# Mutations in a minibinder against bacterial FdhD

The target was the bacterial formate dehydrogenase accessory sulfurtransferase FdhD.

Target sequence: MANRDQQSPPSRAGPSPIAPGVSPGTPEARTPGSRRGRMLAESAAVEEWLVWLEVNGEPAVTWMCTPGQLEELATGWLHGEGYIESLDDLIKLRPCATDLGFWAEVKPERVTLVKGESRRRVLASGCGAVSTFLADPQAVQHASARGEPPPAETLRALFKELFARGARYNETGGIHAAALTDNTALEFHAEDIGRHNAVDKVIGAAVIARQPIAGRGLLVTGRISAELAYKAARAGLAYVATPSVPSTLALTIAQRSGMVLVGRAVSGTPHIHRPET

Starting binder: MRLFPFVFLVNFPEDNVVVVFRLYREPSPDPDGPDTYLLSVREYENGRPDDPREVSAADSQAAAIDRAIAAAPPDSPVARALRELREWYDEQYR

Predicted starting complex, target first:
């Protein structure tokens, strides 16, 4: 089934606790691999789909993603790869009627520019799409927007809001979230099993809505990998914050692009990594 | 249970409008009954998104699209985008 798993409307909390006085050893329930019993109790499983993209008739990427916000995922990915600079470069996304995928139509000059760049294929350090990654120092020079994260208490409040908005996260706990912020409120929230896909979804949402990205902050729930930092830098983001930590290569990318990284953003004193001027 | 949506995006840059359709399939609760196809639209006018709304439901993708066309205000960006979606759908099934 080139099938779609159901979009996750609210499901119940994770596996039910054992009722008081219930023996865990009922004979029917003891069969290892009972699909029926586990499927009925598996409200915490996360959706994951293979979705392909072609750009102007050529294969471009296949995502392992959470099905949802797919126009935003595609648009954000196109932006991050340089196929579009703004919504004006995106003409159309056309679905496949029989399979999970899109054909994107972008201005032909954008494809020519992307093909002319020197690129290396790099495996992402997490789940998600196979990513093409510029190893060229020029990739970091176009991220020049400056800005600062808000004070720690404001940052914690923004993360509290991010977690509260996470409908799939609140159902399953196994999914990543991202949001853009102007330091006062969240904009363009997204969830995905792949943390890089969640970032592409929020960037894509902003592109479609023609909202500024440069100078904004990005909140993410997972580690800041090199790929994630690279995407943020190409978008011109002022900072990326996480309750987790950045990698050392992410710090190098942020230093070169002028972007601030914030680790441990929710508990204790945030670890702020500012680039040298 | 809603299955993976089809997504169709059309950009009308002269009008500063984007139209996004999502088409969902809901399996029938009756195993012998037909699935329902739901067509949803979201518009961005000058970058401002409307709330997504269901514009049709039918027993086939083609019928859902045709019902939406019949209900759409004439000459609206939605009506123009639906004609493109219908043409695209027909090309897929010829």
């Amino acid at each position: 089934m080139a099938n779609r798993d159901q979009q996750s409307p609210p499901s119940r909390a994770g596996p039910s606790p054992i009722a008081p006085g219930v023996s865990p050893g009922t004979p029917e329930a003891r069969t290892p691999g009972s699909r029926r019993g586990r499927m009925l109790a598996e409200s915490a499983a996360v959706e994951e789909w293979l979705v392909w993209l072609e750009v102007n008739g050529e294969p471009a990427v296949t995502w392992m993603c959470t099905p949802g916000q797919l126009e935003e995922l595609a648009t954000g990915w196109l932006h991050g790869e340089g196929y579009i600079e703004s919504l004006d470069d995106l003409i159309k996304l056309r679905p496949c009627a029989t399979d999970l995928g899109f054909w994107a139509e972008v201005k032909p000059e954008r494809v020519t520019l992307v093909k002319g760049e020197s690129r290396r294929r790099v495996l992402a350090s997490g789940c998600g799409a196979v990513s093409t990654f510029l190893a060229d120092p020029q990739a970091v020079q176009h991220a020049s927007a400056r800005g600062e994260p808000p004070p720690a208490e404001t940052l914690r409040a923004l993360f509290k809001e991010l977690f509260a908005r996470g409908a799939r996260y609140n159902e399953t706990g196994g999914i990543h979230a991202a949001a853009l912020t102007d330091n006062t409120a969240l904009e363009f929230h997204a969830e995905d099993i792949g943390r890089h896909n969640a970032v592409d979804k929020v960037i894509g949402a902003a592109v479609i809505a023609r909202q500024p990205i440069a100078g904004r902050g990005l909140l993410v729930t997972g580690r800041i990998s090199a790929e994630l930092a690279y995407k943020a830098a190409r978008a011109g983001l002022a900072y990326v914050a996480t309750p987790s930590v950045p990698s050392t290569l992410a710090l190098t990318i942020a230093q070169r692009s002028g972007m601030v990284l914030v680790g441990r953003a929710v508990s204790g004193t945030p670890h702020i990594h500012r680039p040298e001027t | 249970m809603r299955l993976f949506p089809f997504v169709f995006l059309v950009n009308f840059p002269e009008d500063n409008v984007v139209v996004v359709f999502r088409l969902y399939r809901e399996p029938s609760p009756d195993p012998d009954g037909p699935d329902t196809y739901l067509l949803s639209v979201r518009e961005y006018e000058n970058g401002r998104p409307d709330d997504p709304r269901e514009v049709s439901a039918a027993d086939s993708q083609a019928a859902a699209i045709d019902r939406a066309i019949a209900a759409a205000p004439p000459d609206s960006p939605v009506a123009r985008a639906l004609r493109e979606l219908r043409e695209w759908y027909d090309e897929q099934y010829r």

All structures and outcomes below were computed, and remain plausible but untested predictions.

## p.Met1Leu/p.Pro5Leu/p.Asn11Arg/p.Glu84Trp

After these mutations, the predicted interface was far less stable, and no reliable binding arrangement emerged. Binder Asn11, in the first strand, had hydrogen-bonded to the target backbone at Leu87, Leu90 and Ile91, while helical Glu84 formed a salt bridge with target Lys92. Arginine may have been too long for that site and tryptophan lacked the charge, but neither was tested alone.

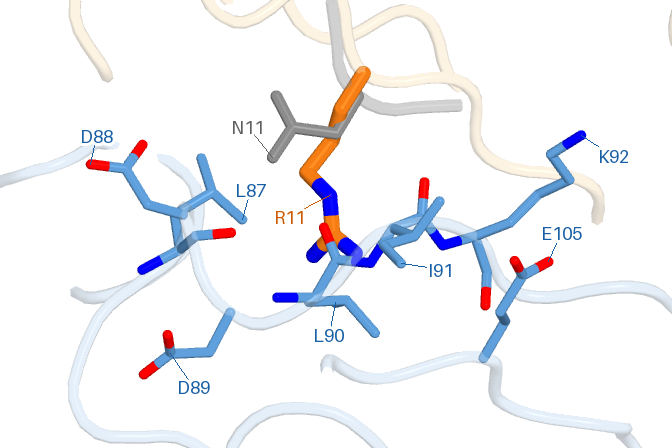
Binder p.Asn11Arg overlaid on the earlier pose near target Leu87, Leu90 and Ile91, with the old side chain gray, the new orange and target residues blue. These views use one predicted model apiece and draw its polar contacts as dashes; the text goes by what most predictions agree on, which may be fewer bonds.

## p.Tyr93Phe

One would expect this mutant to bind more tightly than the starting design, and it became the template. In the second helix, Phe93 kept tyrosine's contact with target Ala97 and added Thr98. The binder shifted, bringing its Gln61 and Tyr89 to Ala97 and its Leu85 to target Pro95. Removing the hydroxyl may have let the ring settle closer against this loop.

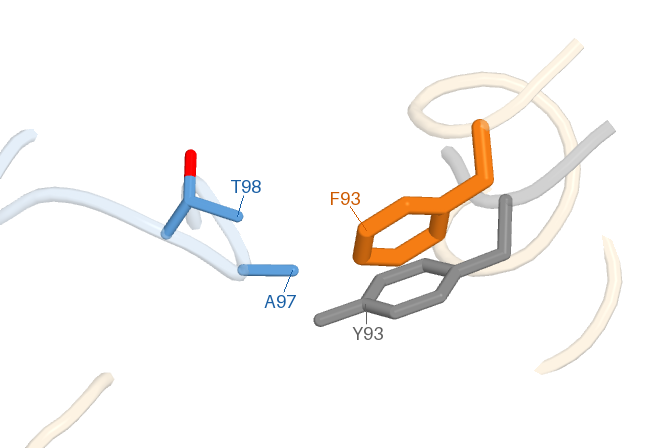
Binder p.Tyr93Phe beside target Ala97 and Thr98.

## p.Pro13Ala

This mutation improved predicted binding and was carried forward. Loop residue Pro13 had only grazed target Asp88, and alanine made no lasting contact. Local contacts did not explain the gain, though a more flexible loop may have permitted the accompanying shift in position.

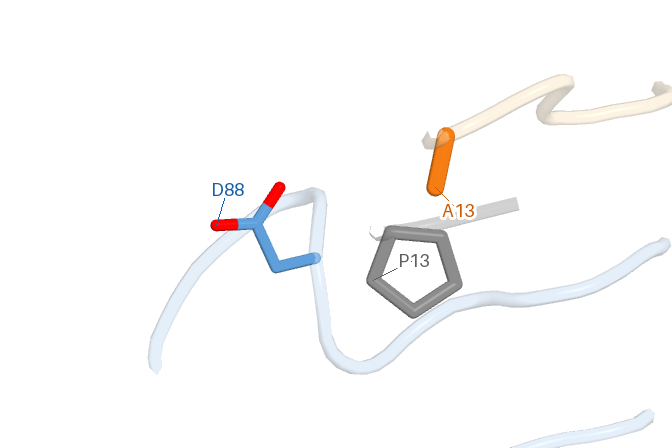
Binder p.Pro13Ala near target Asp88.

## p.Pro5Leu/p.Phe6Leu/p.Val10Glu/p.Ser60Gly

The modelled effect of this set was to reduce binding, so the template stood. Binder Pro5 had by now settled against target Trp49, Leu70 and Leu100; in the mutant's different pose, leucine merely brushed target Gly21. Leu6 still met target Pro95, Glu10 traded contact with target Lys92 for a salt bridge to Arg94, and position 60 stayed off the interface. The lost hydrophobic packing was a possible cause.

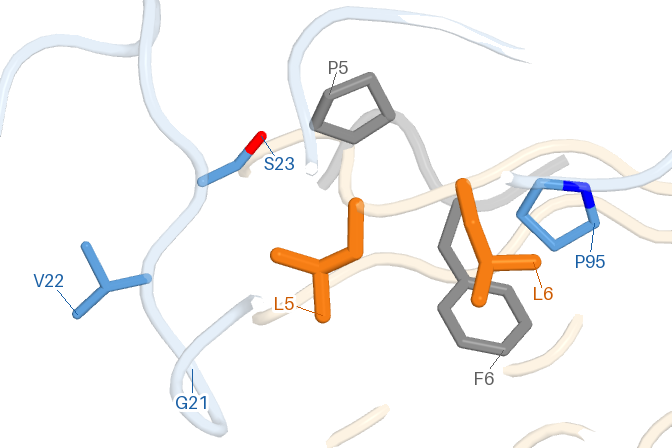
Binder p.Pro5Leu/p.Phe6Leu with target Gly21 and Pro95, the old binder overlaid on the new pose.

## p.Leu3His

With this mutation, the binder was predicted to bind much as before, and the template was kept. Leu3, in the N-terminal loop, had only skimmed target Trp49 and histidine found no steady partner, so little was apparently at stake.

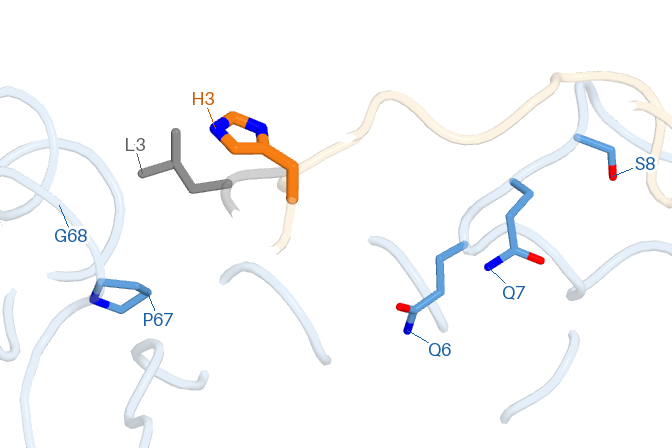
Binder p.Leu3His near target Gln6, Gln7 and Ser8.

## p.Phe8Tyr/p.Leu85Met/p.Gln92Met/p.Phe93Ile

The computed interface of this mutant was far less stable, and it was set aside. Binder Tyr8 preserved the contacts with target Arg94 and Pro95, but Met85 and the unchanged Trp88 both lost Pro95. Met92 lay against target Pro95 to Ala97 without glutamine's hydrogen bonds to their backbone, and Ile93 left Thr98 and scarcely reached Ala97. Together, the mutations probably loosened the second helix's grip.

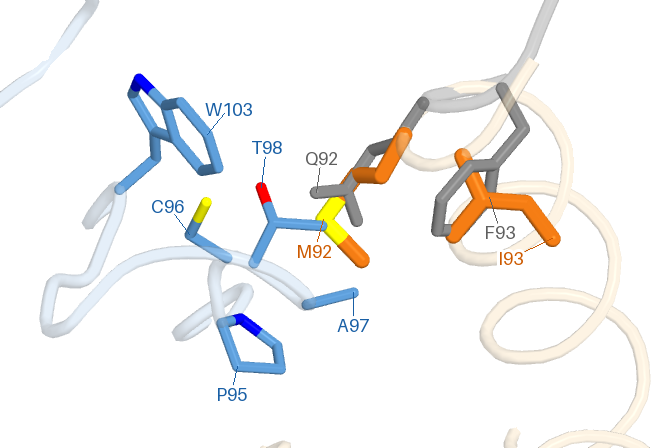
Binder p.Gln92Met/p.Phe93Ile beside target Pro95, Cys96, Ala97 and Thr98.

## p.Pro5Val

This mutant would be expected to bind more weakly than the template, and was not kept. Valine lost proline's contacts with target Trp49, Leu70 and Leu100, and the binder docked differently. Hydrophobicity alone seemed insufficient; proline's ring may both fit the patch and hold the loop in shape.

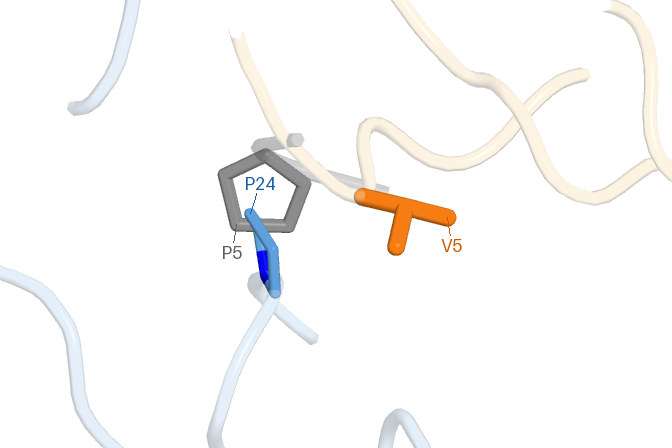
Binder p.Pro5Val near target Pro24, the old binder overlaid on the new pose.

## p.Leu3His/p.Asn16Arg/p.Arg22His/p.Asp51Glu

Predicted binding improved with these mutations, which all entered the template. Binder His3 now rested against target Trp49. In the second strand, Arg16 replaced a hydrogen bond to target Arg210 with packing, despite their like charges, and His22 hydrogen-bonded to target Glu71 where arginine had formed salt bridges with Glu71 and Glu72. Glu51 stayed off the interface, and binder Leu9 lost target Ile208. These mixed changes did not clearly explain the gain, and p.Leu3His alone had been neutral.

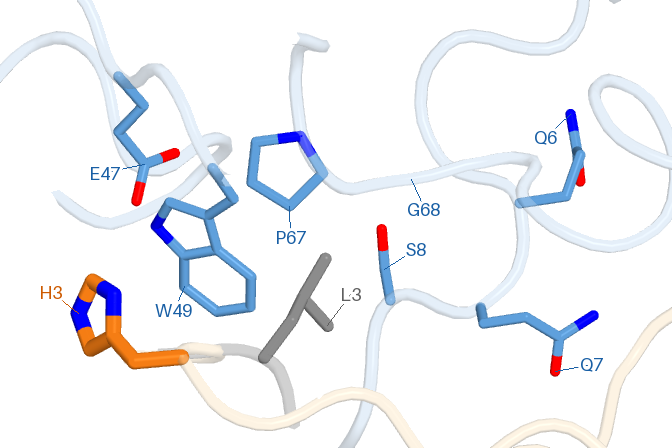
Binder p.Leu3His with target Glu47 and Trp49.

## p.His3Trp

In the model, this mutation left binding essentially as it was, and histidine was retained. Tryptophan left target Trp49 for the target's N-terminal segment, forming a backbone hydrogen bond with Arg4 and lying against Asp5 and Gln6. The new contacts may simply have offset the old.

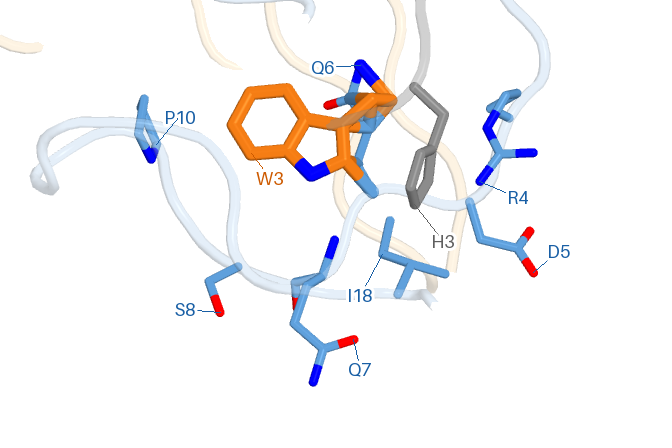
Binder p.His3Trp beside target Arg4, Asp5 and Gln6.

## p.Ala79Leu

This mutation made the binder neither better nor worse in predicted binding, and was not adopted. Position 79, in the second helix, had no steady target contact with either side chain, so the added bulk presumably had nothing to engage.

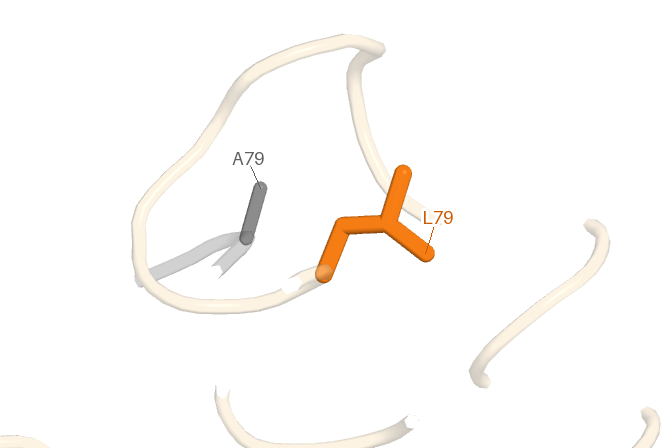
Binder p.Ala79Leu, with no target residue close enough to draw.

## p.His3Leu/p.Pro5Leu/p.His22Arg/p.Phe93Tyr

After these mutations, the modelled interface was less stable, and the template stood. Binder Leu3 and Leu5 both disengaged from the patch around target Trp49, and Tyr93 lost target Thr98. Salt bridges from binder Arg22 to target Glu71 and from binder Glu91 to target Arg94 apparently did not compensate. The result agreed with the single mutants at positions 5 and 93.

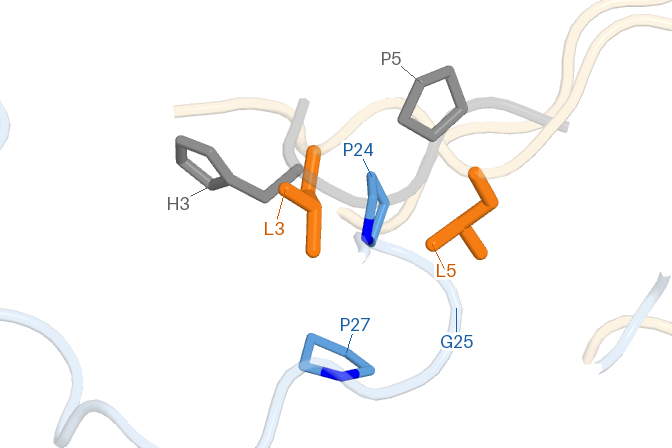
Binder p.His3Leu/p.Pro5Leu near target Pro24, Gly25 and Pro27, the old binder overlaid on the new pose.

## p.Met1Arg/p.Leu9Met/p.Glu26Val/p.Trp88Tyr

One would expect this mutant to bind more weakly, and it was dropped. Binder positions 1 and 26 had little or no target contact. Met9 kept its backbone pairing with target Leu93 while exchanging Glu71 for Ile208, and Tyr88 kept tryptophan's partners. However, binder Phe6 and Gln61 lost target Ala97, and Leu85 lost Pro95, suggesting a poorer overall fit that could not be assigned to one mutation.

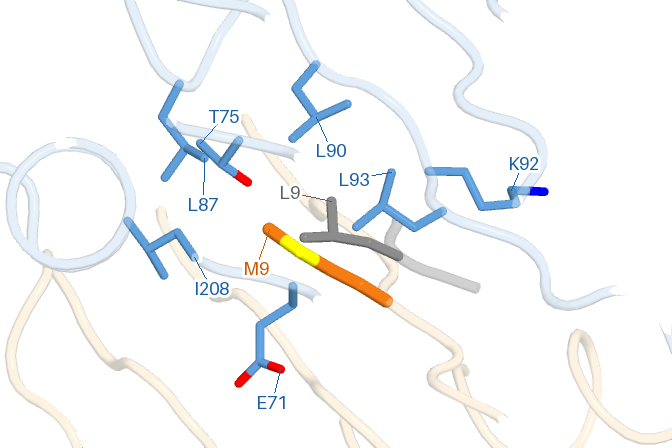
Binder p.Leu9Met among target Glu71, Leu90, Leu93 and Ile208.

## p.Pro5Val

Retested on the current template, this mutation weakened predicted binding and was rejected. Contact with target Trp49, Leu70 and Leu100 again vanished and the pose changed, supporting a specific role for the proline.

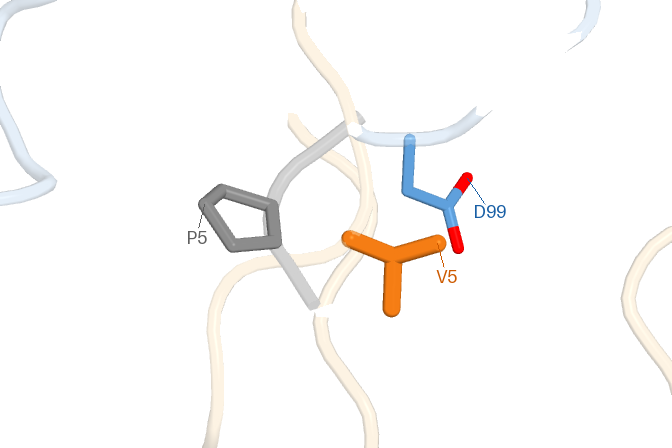
Binder p.Pro5Val near target Asp99, the old binder overlaid on the new pose.

## p.Pro73Glu

This mutation left computed binding about where it was, and was not retained. Neither residue at this loop position engaged the target. Binder Tyr44 lost target Ala209 as the pose shifted, at no evident cost.

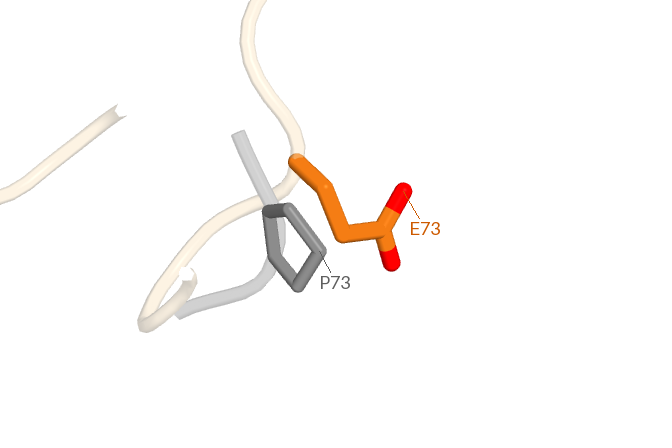
Binder p.Pro73Glu, with no target residue within drawing range.

## p.Arg2Ala

With this mutation, the binder was expected to bind about as well as the template, which was kept. Arg2 had only brushed target Gln7 and Ser8. Losing these contacts, and the hydrogen bond from binder Gln61 to target Ala97, appeared tolerable.

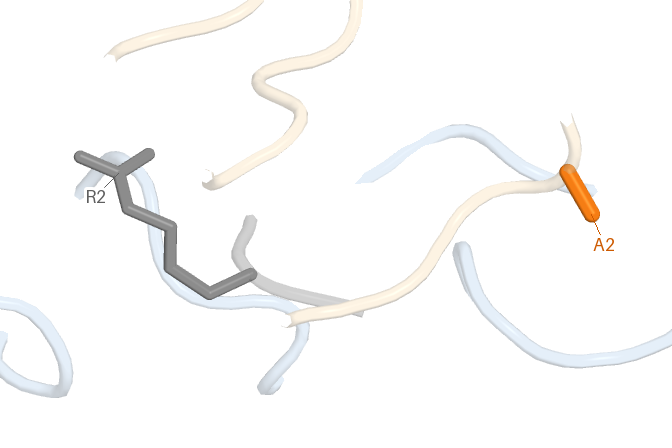
Binder p.Arg2Ala, the old binder overlaid on the new pose, with no target residue near enough to draw.

## p.His3Leu/p.Leu9Gln/p.Trp88Tyr/p.Gln92Leu

The predicted interface of this mutant was far less stable, with no dependable pose, and the template stood. Binder Gln9 put a polar group where leucine had met target Leu90 and Leu93, and Leu92 could not supply glutamine's side-chain hydrogen bonds. Either could have contributed, as could the changes to His3 and Trp88.

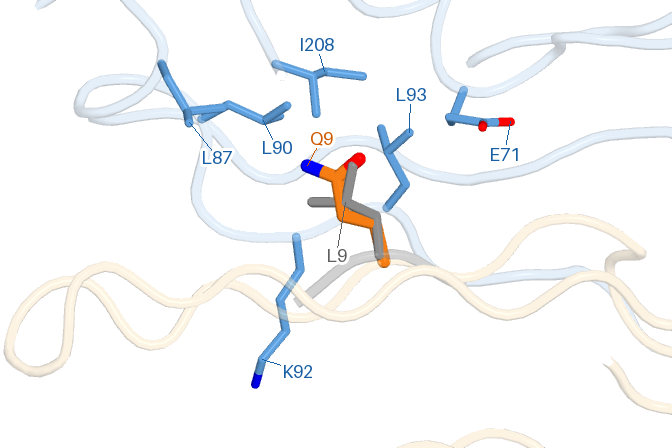
Binder p.Leu9Gln overlaid on the earlier pose, near target Leu90 and Leu93.

## Final design and target preferences

The best design carried p.Leu3His/p.Pro13Ala/p.Asn16Arg/p.Arg22His/p.Asp51Glu/p.Tyr93Phe. It was predicted to bind far better than the starting binder, through a confidently modelled interface.

Final binder: MRHFPFVFLVNFAEDRVVVVFHLYREPSPDPDGPDTYLLSVREYENGRPDEPREVSAADSQAAAIDRAIAAAPPDSPVARALRELREWYDEQFR

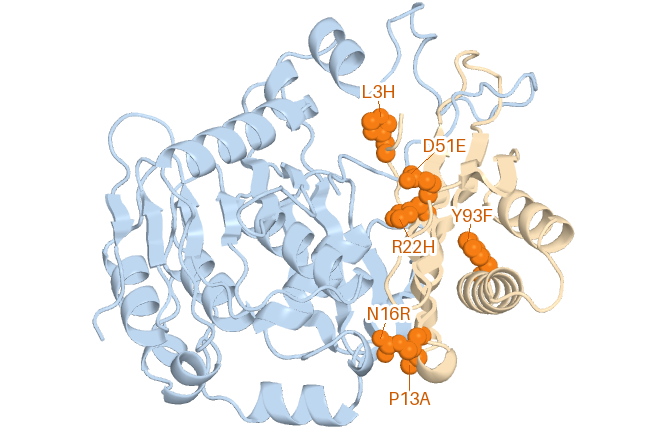
The final complex, with the target pale blue, the binder pale orange and side chains differing from the start as orange spheres.

The predictions favored a binder strand paired with target Ile91 and Leu93, with hydrophobic Leu9 against Leu90 and Leu93 and the small, polar Asn11 bonding to the target backbone. Around target Arg94 to Thr98, they favored aromatic or hydrophobic side chains at binder positions 6, 8, 85, 88 and 93, with Gln92 supplying hydrogen bonds. Binder His22 and Glu84 offered polar partners for target Glu71 and Lys92. Most of these preferences rested on contacts and combined mutations.

Single mutants gave firmer support to Pro5 against target Trp49, Leu70 and Leu100, to phenylalanine over tyrosine at binder position 93, and to alanine over proline at 13. The substitutions tested alone at binder positions 2, 3, 73 and 79 made little difference. The predictions argued against replacing Pro5, stripping several contacts from the second helix at once and, more tentatively, placing a polar side chain at position 9.